Target, the HTH-type transcriptional regulator CdhR: MSPAADEDRLRDLAALRKVRDRIDRDYAQPLDVEALAAGVHMSAGHLSRQFKLVYGEPPYSYLMTRRIERAMALLRRGDVSVTEACFAVGFQSLGTFSTRFSELVGVSPSRYRADPGLGPGVPSWIEKQATRPIRNREAPTEPPA

Starting antibody Fv: VH: EVQLQQSGPELVQPGASVKISCKTSGYNFTDYAMHWVKQSHGKSLEWIGGIYPSPDKISYKQSFKDKATLTVDKSSSTAYMELNSLTSEDSAVYYCATRSILYWGQGTLVTVSA VL: DILLTQSPAILSVSPGERVSFSCRASQSVDIDLHWFQQRINGSPRLLIEYASKSLSGIPSRFSGSGSGTDFTLTINSVESEDIADYYCQQGDGLPLTFGSGTKLEIK

Predicted complex (target, then binder):
């Protein structure tokens, strides 16, 4: 194995982890994939390809999944409206929110809000993708409980 | 225990501005939107807009975009609505409401004297 | 804007009667339709959310039904304390909108 190739690979993985961590932290804020890529010295196209290779989906798709997961949790609480959850997780349009929610969850946000037992809980594939640890030496383990 | 206490009634002249306050207690102010609603005498309720403290999103009904300005003071858990360039058509009771429009303030009567 | 049409404008009934309030939306709002009560000199009070889900503390005589464009609020057996205006409100689209209201009177 080449020490230079190992260093380049570790540098790339660290950059991708920084992007993931920023999305996880700031999912409710307007995030721009080009700005994310610039922040780690990558083109948007290169970031998207590498992020998908490592995390299973492009950064924008990952962002939408995080937003929908959080919206499900908010709607299960029962003390916020669909409109309130939509904006709390960073969507700018109720129409887009409703479409993405229905695609990922299988029921409309309004029906999920009215009867949380009607739809699934947080789908395990969404939960696993969002929390899947990186198995390299730079990756932290999941936090306890 | 959730309480929304609005500022008192206003009697103002045409062309003036008024700023209505809505002081809240009994819940986490930054977790929930604040909505503002107009009710003209003997008329239905009309949504003016909502301010969503996280991520600081504001949405207005189009007819109120040039009339109302919504702000919050997170440190005092208080929401505000300023109405400008008042006319007699702005005479109404104005409500604040939060937590899925579940909790309402007592209303603030604004009277614009001719 | 989504128009909510309430009918009739006034309901006048005797105590103990069953009464129904109608709300029709100009386009589908799915189940994102909510019912409020407003007594004279009072603030609006949320009774039913998401078409049929009663809020905690609301008397069981109040119920809601419907989806899409046609919605109904029902009071099984009207009591004198139910004298109020009743409004529907949709949350499916911005701006949020209210119906014109139905006034309940007791004979």
């Amino acid at each position: 194995m080449s020490p230079a190739a190992d260093e380049d690979r570790l540098r790339d993985l660290a950059a991708l982890r920084k992007v993931r961590d920023r999305i996880d932290r700031d999912y409710a804020q307007p995030l721009d994939v080009e700005a994310l890529a610039a922040g780690v010295h990558m083109s948007a196209g290169h970031l998207s390809r590498q992020f998908k290779l490592v995390y299973g989906e492009p950064p924008y798709s990952y962002l939408m999944t995080r937003r929908i997961e959080r919206a499900m949790a908010l709607l299960r609480r029962g003390d916020v409206s669909v409109t309130e959850a939509c904006f709390a997780v960073g969507f700018q349009s109720l129409g887009t929110f409703s479409t993405r929610f229905s695609e990922l969850v299988g029921v409309s946000p309004s029906r999920y809000r009215a009867d949380p037992g009607l739809g699934p809980g947080v789908p395990s594939w969404i939960e696993k993708q969002a929390t899947r640890p990186i198995r390299n030496r730079e990756a932290p383990t999941e936090p306890p409980a | 225990e959730v309480q929304l206490q609005q500022s008192g009634p206003e009697l103002v002249q045409p062309g003036a501005s008024v700023k209505i306050s809505c002081k809240t207690s009994g819940y986490n102010f930054t977790d929930y939107a604040m909505h503002w609603v107009k009710q003209s005498h003997g008329k239905s309720l009309e949504w003016i807009g909502g301010i969503y403290p996280s991520p600081d999103k504001i949405s207005y009904k189009q007819s109120f975009k040039d009339k109302a300005t919504l702000t919050v003071d997170k440190s005092s858990s208080t929401a505000y609505m300023e109405l400008n360039s008042l006319t007699s058509e702005d005479s109404a009771v104005y409500y604040c409401a939060t937590r899925s429009i579940l909790y309402w303030g007592q209303g603030t009567l604004v009277t614009v004297s001719a | 804007d989504i128009l909510l049409t309430q009918s009739p404008a006034i309901l006048s009934v005797s105590p103990g009667e069953r009464v129904s309030f109608s709300c029709r939306a100009s386009q589908s709002v799915d189940i994102d339709l909510h019912w409020f009560q407003q007594r004279i000199n009072g603030s609006p009070r949320l009774l039913i959310e998401y078409a049929s889900k009663s809020l905690s503390g609301i008397p069981s005589r109040f119920s809601g039904s419907g989806s899409g464009t046609d919605f109904t609020l029902t009071i099984n057996s009207v009591e004198s304390e139910d004298i109020a205006d009743y409004y529907c409100q949709q949350g499916d689209g911005l701006p949020l909108t209210f119906g014109s209201g139905t006034k309940l009177e007791i004979k």

The site spans helices and loops, with a polar stretch from Arg77 to Glu84, an aromatic patch at Phe87, and a basic face from Ser108 to Ala114. The heavy chain mainly covers the first two and the light chain the third. Antibody residues carry H: or L: and are numbered sequentially along each chain; target residues have no prefix. All structures and changes in binding are computed, and none has been checked by experiment.

The first mutant combines H:Pro55Gly, H:Arg99Phe and L:Gly91Leu. The proline grazes Phe87 and Ala88, the arginine forms a salt bridge with Asp79, and the glycine backbone hydrogen-bonds to Thr83. The predicted change in binding is a large decrease. No reliable pose emerges; lost charge pairing and crowding near Thr83 are both possible causes.

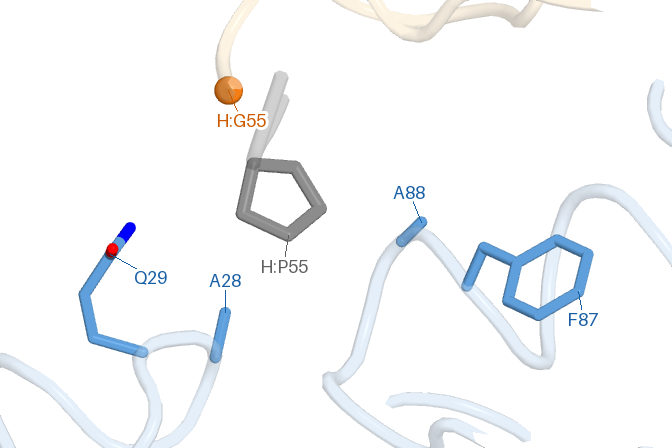
H:Pro55Gly overlaid on the earlier pose near Ala28, Phe87 and Ala88, with the old side chain gray, the new orange and the target blue. Throughout, dashed lines are the polar contacts of just the one model drawn; the description keeps to bonds found in a majority of the models.

Next come H:Ser100Gly, L:Asp30Glu and L:Gly93Ser. The serine hydrogen-bonds to the backbone of Asp79 and Ser81, the aspartate engages Ser108 and Arg111, and the glycine skims Leu94. Introduced into the working design, they produce a large predicted loss. The complex cannot be placed with confidence. Glutamate keeps the charge but may overreach its partners.

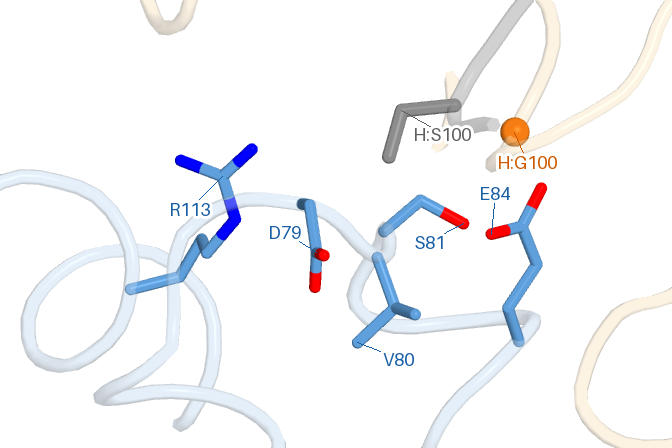
H:Ser100Gly overlaid on the earlier pose, with Asp79, Ser81 and Glu84.

H:Ala33Leu, L:Tyr50Trp and L:Leu94Phe enlarge three side chains. The alanine rests on Glu84 and the leucine on Phe87, while the tyrosine hydrogen-bonds to the Val82 backbone and lies against Ser110, Arg113 and Ala114. In predicted binding, this mutant falls far below the working design. Its pose is uncertain, but tryptophan plausibly fits poorly where tyrosine supplies both a ring and a hydroxyl.

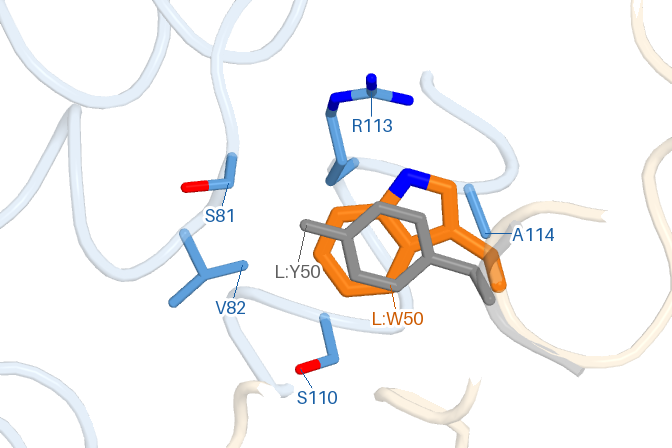
L:Tyr50Trp overlaid on the earlier pose, with Val82, Ser110, Arg113 and Ala114.

H:Ile101Val and L:Gly93Arg alter marginal contacts with Glu84 and Leu94, while L:Asp30Ser replaces the partner of Ser108 and Arg111. The computed effect on binding is a steep decrease, with no dependable pose. Removing an acid and adding a base may be unfavorable for a chain that faces target arginines.

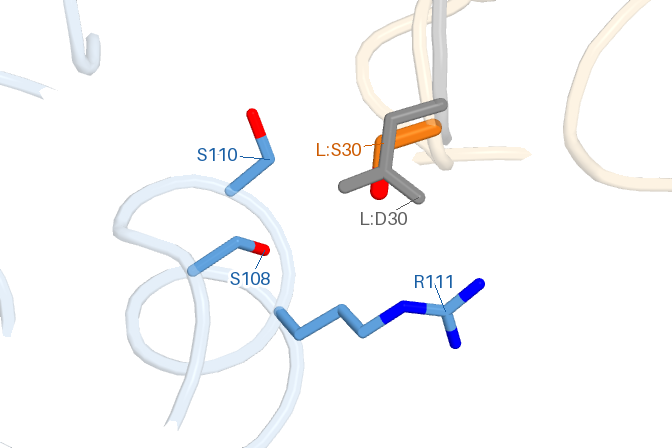
L:Asp30Ser overlaid on the earlier pose, with Ser108, Ser110 and Arg111.

H:Ser54Asp, H:Arg99Lys and L:Tyr50Arg change a serine at the edge of Phe87 and Ala88, the arginine paired with Asp79, and the tyrosine on Val82. Together they bring a large loss in predicted binding. No pose is well supported, though an arginine in the tyrosine's place would put like charge beside Arg113.

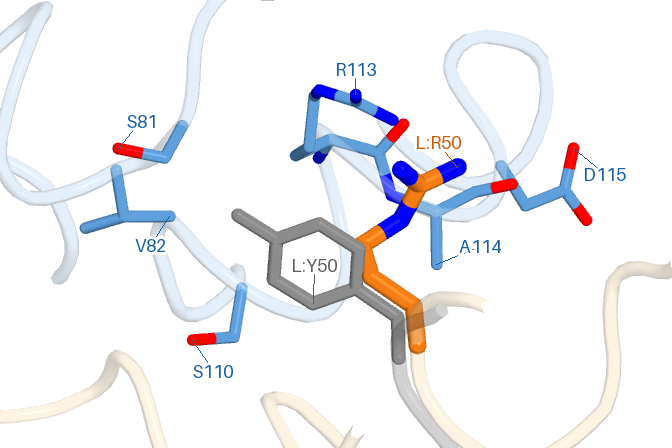
L:Tyr50Arg overlaid on the earlier pose, with Val82, Arg113 and Asp115.

In the mutant with H:Tyr52Phe, H:Ser100Thr and L:Ile31Ala, the original residues lie against Thr83, Glu84 and Phe87, against Ser81, and against Ser110 and Arg111, respectively. Its modelled binding badly underperforms the working design, and its placement is unresolved. Threonine's extra methyl may crowd the target backbone, and alanine may leave a gap at Arg111.

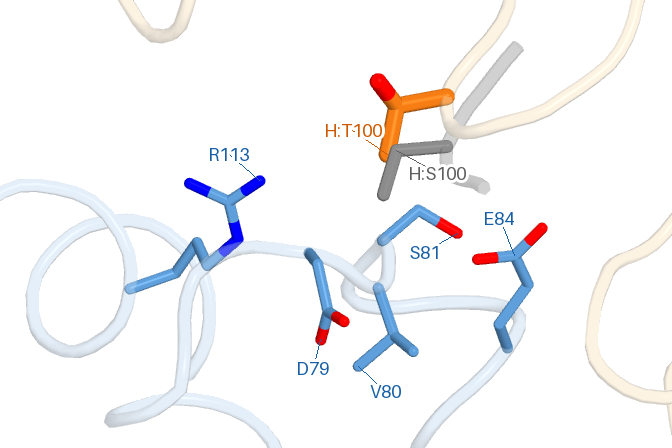
H:Ser100Thr beside Asp79, Ser81 and Glu84.

H:Pro55Thr replaces the proline on the fringe of Ala88, and L:Asp32Asn replaces an aspartate that touches and hydrogen-bonds to Ser110. The predicted change is an increase in binding, and this becomes the working design. Threonine settles against Ala88 and asparagine keeps the bond to Ser110, although H:His35 loses its bond to Glu84. The added packing may help, but the two substitutions cannot be separated.

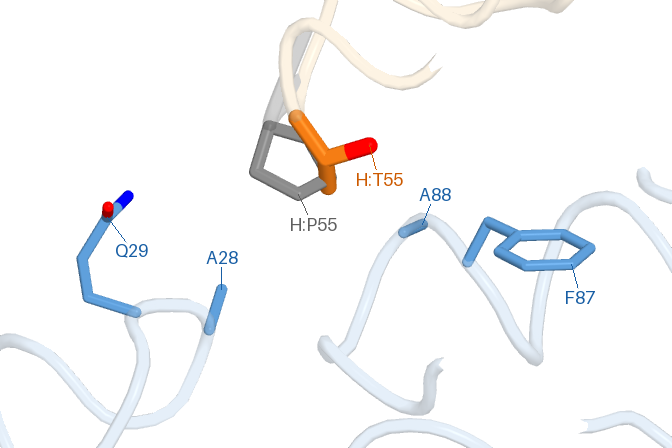
H:Pro55Thr beside Ala28, Phe87 and Ala88.

H:Tyr32His, H:His35Tyr and L:Gly91Ser follow. The tyrosine hydrogen-bonds to Asp79 and covers Val80, the histidine now only brushes Glu84, and the glycine backbone bonds to Thr83. Placed in the working design, the set produces a predicted loss. H:His32 bonds to Glu84 instead of Asp79, and the Thr83 bond disappears. Gains elsewhere, including a salt bridge from H:Asp31 to Arg77, apparently fail to compensate.

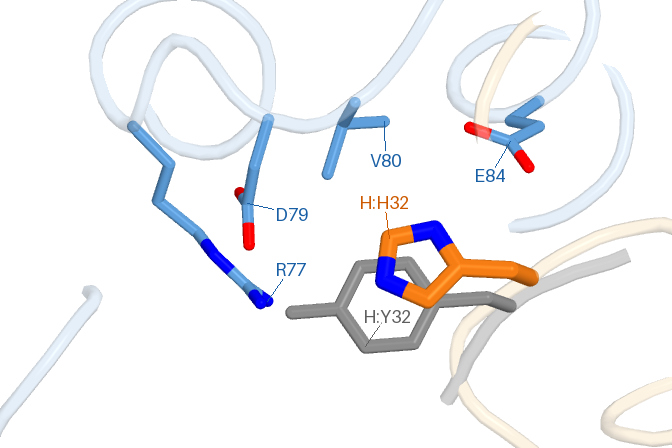
H:Tyr32His beside Arg77, Asp79, Val80 and Glu84.

H:Thr55Gln, H:Ser100Asn and L:Tyr50Ser alter the contacts with Ala88, Ser81 and Val82, respectively. This mutant's predicted binding trails the working design by a wide margin. It has no trustworthy pose. Serine retains a hydroxyl but lacks tyrosine's reach and broad surface, and asparagine may be too large beside Ser81.

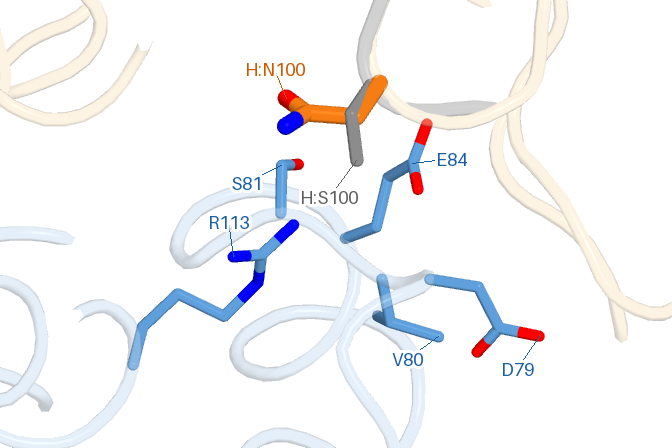
H:Ser100Asn overlaid on the earlier pose, with Asp79, Ser81 and Glu84.

H:His35Asn, L:Ile31Tyr and L:Tyr50Glu replace the histidine near Glu84, the isoleucine on Ser110 and Arg111, and the tyrosine between Val82 and Arg113. The computed result is a large decrease in binding, without a credible pose. Glutamate might seem to suit Arg113, but every replacement of L:Tyr50 has accompanied a collapse, suggesting that its particular shape matters more than charge.

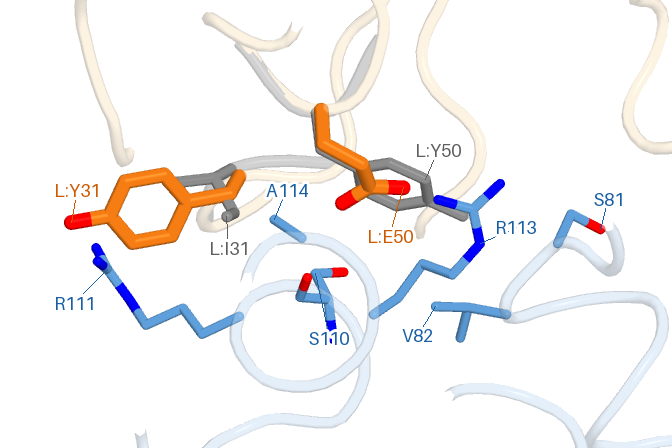
L:Tyr50Glu and L:Ile31Tyr overlaid on the earlier pose, with Val82, Ser110, Arg111 and Arg113.

L:Ile31Leu shifts the branch point of the side chain on Ser110 and Arg111, and L:Gly91Pro replaces the glycine bonded to Thr83. The pair produces a severe predicted loss, leaving the pose in doubt. Leucine, serine and proline at L:91 have all appeared in poorer mutants, so there may be little room there for a side chain.

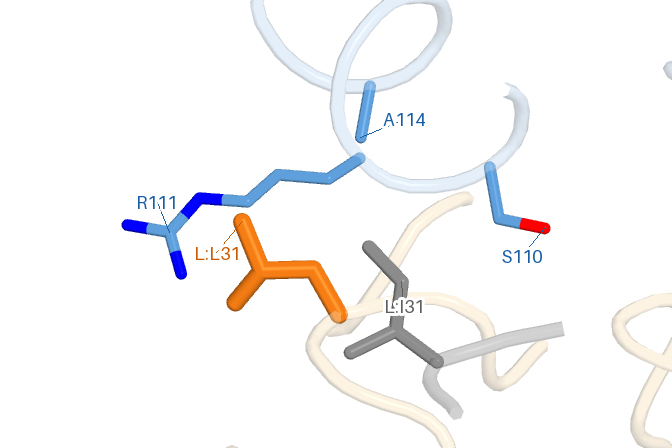
L:Ile31Leu beside Ser110, Arg111 and Ala114.

H:Tyr52Phe returns with H:Lys57Ile and L:Leu55Ile. The tyrosine and lysine both lie on Phe87, the tyrosine also on Glu84, and the leucine makes no lasting contact. In predicted binding, the mutant outperforms the working design, and all three substitutions are kept. H:Phe52 meets Phe87 and Ala88, H:Ile57 meets Phe87 and Gly90, and H:Ser100 regains its bond to the Asp79 backbone. A more hydrophobic rim probably suits Phe87, and the earlier setback with H:Tyr52Phe may have come from its companions.

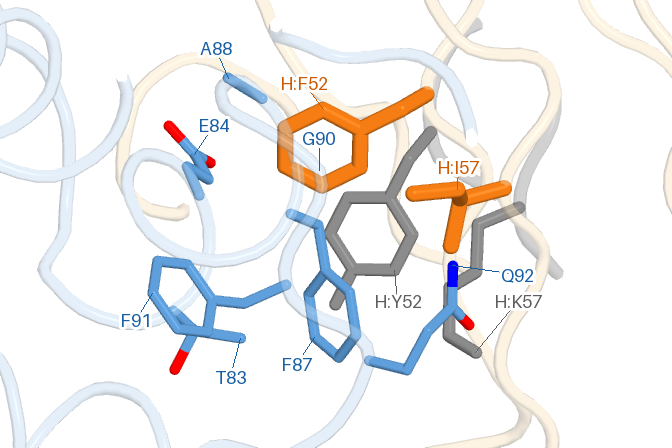
H:Tyr52Phe and H:Lys57Ile beside Glu84, Phe87, Ala88 and Gly90.

H:Arg99Gln, H:Ser100Ile and L:Lys53Tyr replace an arginine that in this model only skirts Glu84, the serine bonded to Asp79 and Ser81, and a lysine close to the like-charged Arg113. Binding is predicted to decrease sharply. L:Tyr53 reaches Ala114 and H:Ile100 lies on Asp79, Val80 and Ser81, but the serine's bonds to the target backbone are gone. As with threonine and asparagine, extra bulk at H:100 is a likely burden.

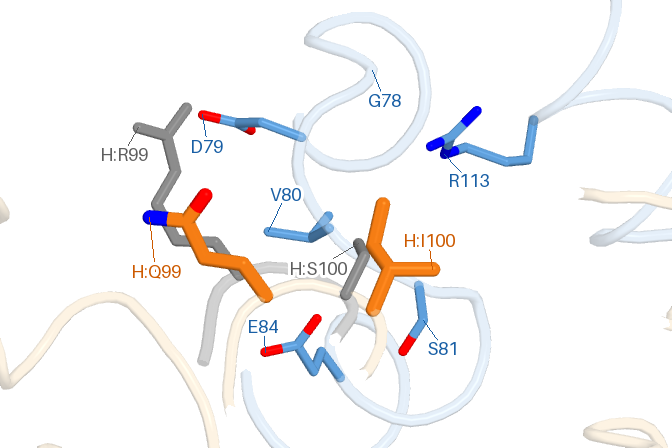
H:Ser100Ile and H:Arg99Gln beside Asp79, Val80, Ser81 and Glu84.

H:Ala33Leu and H:Ser100Gly reappear with L:Leu96Glu. The alanine sits on Glu84, the serine bonds to Asp79 and Ser81, and the leucine hardly reaches Thr83. Introduced into the working design, they produce a predicted gain and are carried forward. H:Leu33 spans Thr83, Glu84 and Phe87 and bonds to Glu84 through its backbone, while L:Glu96 hydrogen-bonds to Thr83. H:Gly100 keeps only the backbone bond to Glu84, so the serine's other bonds are dispensable here. Both heavy-chain substitutions appeared earlier in much poorer mutants, which shows how little a group's outcome says about each member.

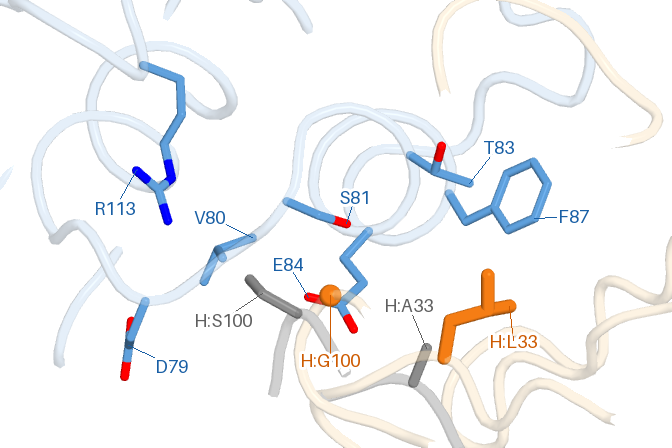
H:Ser100Gly and H:Ala33Leu beside Ser81, Thr83, Glu84 and Phe87.

H:Asn28Thr changes a residue with no persistent contact, and L:Ile31Val trims the side chain on Ser110 and Arg111. The mutant's predicted binding roughly parallels the working design, which is retained. Valine preserves both contacts, so the missing methyl seems unimportant. Elsewhere, H:Thr55 gains a hydrogen bond to the Phe87 backbone, while L:Asn32 trades its bond to Ser110 for simple packing.

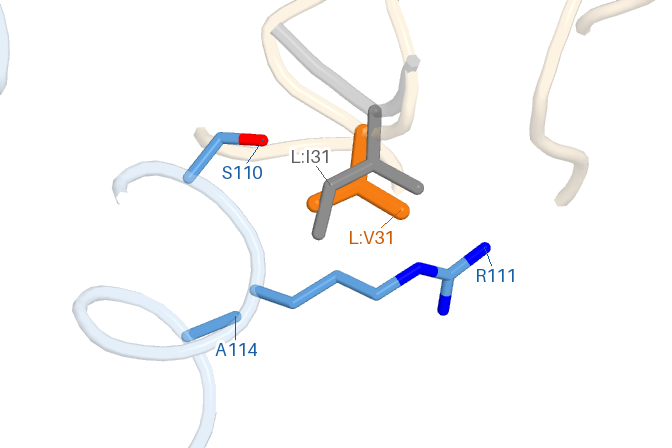
L:Ile31Val beside Ser110, Arg111 and Ala114.

L:Ile31Val, at that same contact, is now joined by H:Ser54Gly and H:Ile101Met, where neither original residue steadily touches the target. The predicted change is an increase, and the mutant becomes the working design. H:Gly54 grazes Asn136, H:Met101 stays clear of the target, and the other shifts largely repeat those of the previous mutant. The contacts do not explain the gain; an effect on loop shape is possible.

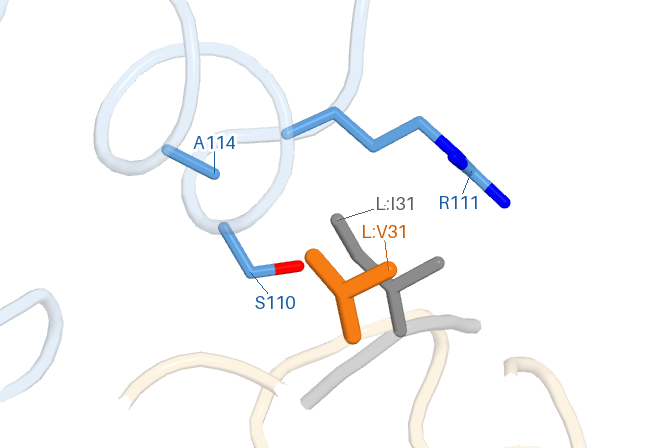
L:Ile31Val with Ser110, Arg111 and Ala114.

H:Arg99His, L:Val31Ala and L:Leu94Ile alter the arginine again paired with Asp79, the valine on Ser110 and Arg111, and the leucine on Phe87 and the target's Leu94. They produce a predicted loss relative to the working design. Histidine keeps a backbone bond to Glu84 but not the salt bridge, alanine holds Ser110 but leaves Arg111, and isoleucine leaves Phe87. Each gives up a contact, so any of them may contribute.

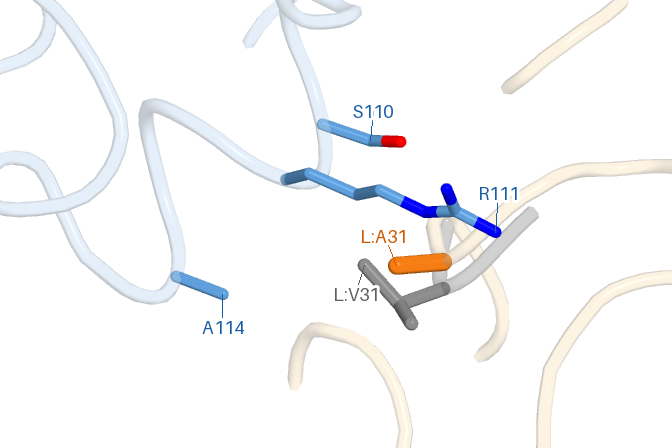
L:Val31Ala beside Ser110, Arg111 and Ala114.

The best design has a confidently modelled interface and is predicted to bind far better than the start. It carries H:Ala33Leu, H:Tyr52Phe, H:Ser54Gly, H:Pro55Thr, H:Lys57Ile, H:Ser100Gly, H:Ile101Met, L:Ile31Val, L:Asp32Asn, L:Leu55Ile and L:Leu96Glu.

Its sequence: VH: EVQLQQSGPELVQPGASVKISCKTSGYNFTDYLMHWVKQSHGKSLEWIGGIFPGTDIISYKQSFKDKATLTVDKSSSTAYMELNSLTSEDSAVYYCATRGMLYWGQGTLVTVSA VL: DILLTQSPAILSVSPGERVSFSCRASQSVDVNLHWFQQRINGSPRLLIEYASKSISGIPSRFSGSGSGTDFTLTINSVESEDIADYYCQQGDGLPETFGSGTKLEIK

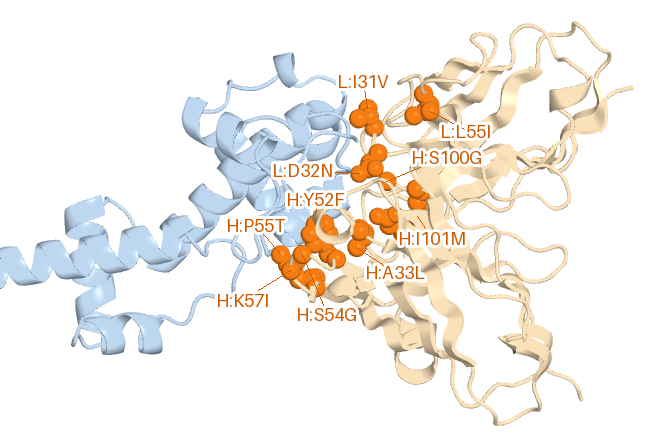
The final complex, with the target pale blue, the antibody pale orange, and side chains that differ from the start as orange spheres.

The predictions favor a hydrophobic collar around Phe87, formed by H:Leu33, H:Phe52, H:Ile57 and L:Leu94, with H:Thr55 against Ala88. Along the polar stretch, they favor H:Tyr32 bonded to Arg77 and Asp79, H:Arg99 within reach of Asp79, and a hydrogen-bond acceptor such as L:Glu96 for Thr83. Glu84 is held by backbone groups, with a small residue, glycine or serine, at H:100. On the basic face, the favored arrangement places L:Asp30 and L:Glu49 opposite Arg111 and Arg113, valine or isoleucine at L:31, and L:Tyr50 bonded to the Val82 backbone.

The models discourage replacing L:Tyr50, L:Asp30 or H:Arg99, enlarging L:Gly91, putting anything larger than serine at H:100, and departing from a β-branched side chain at L:31. Because every substitution was made in company, these preferences are inferences from recurring patterns.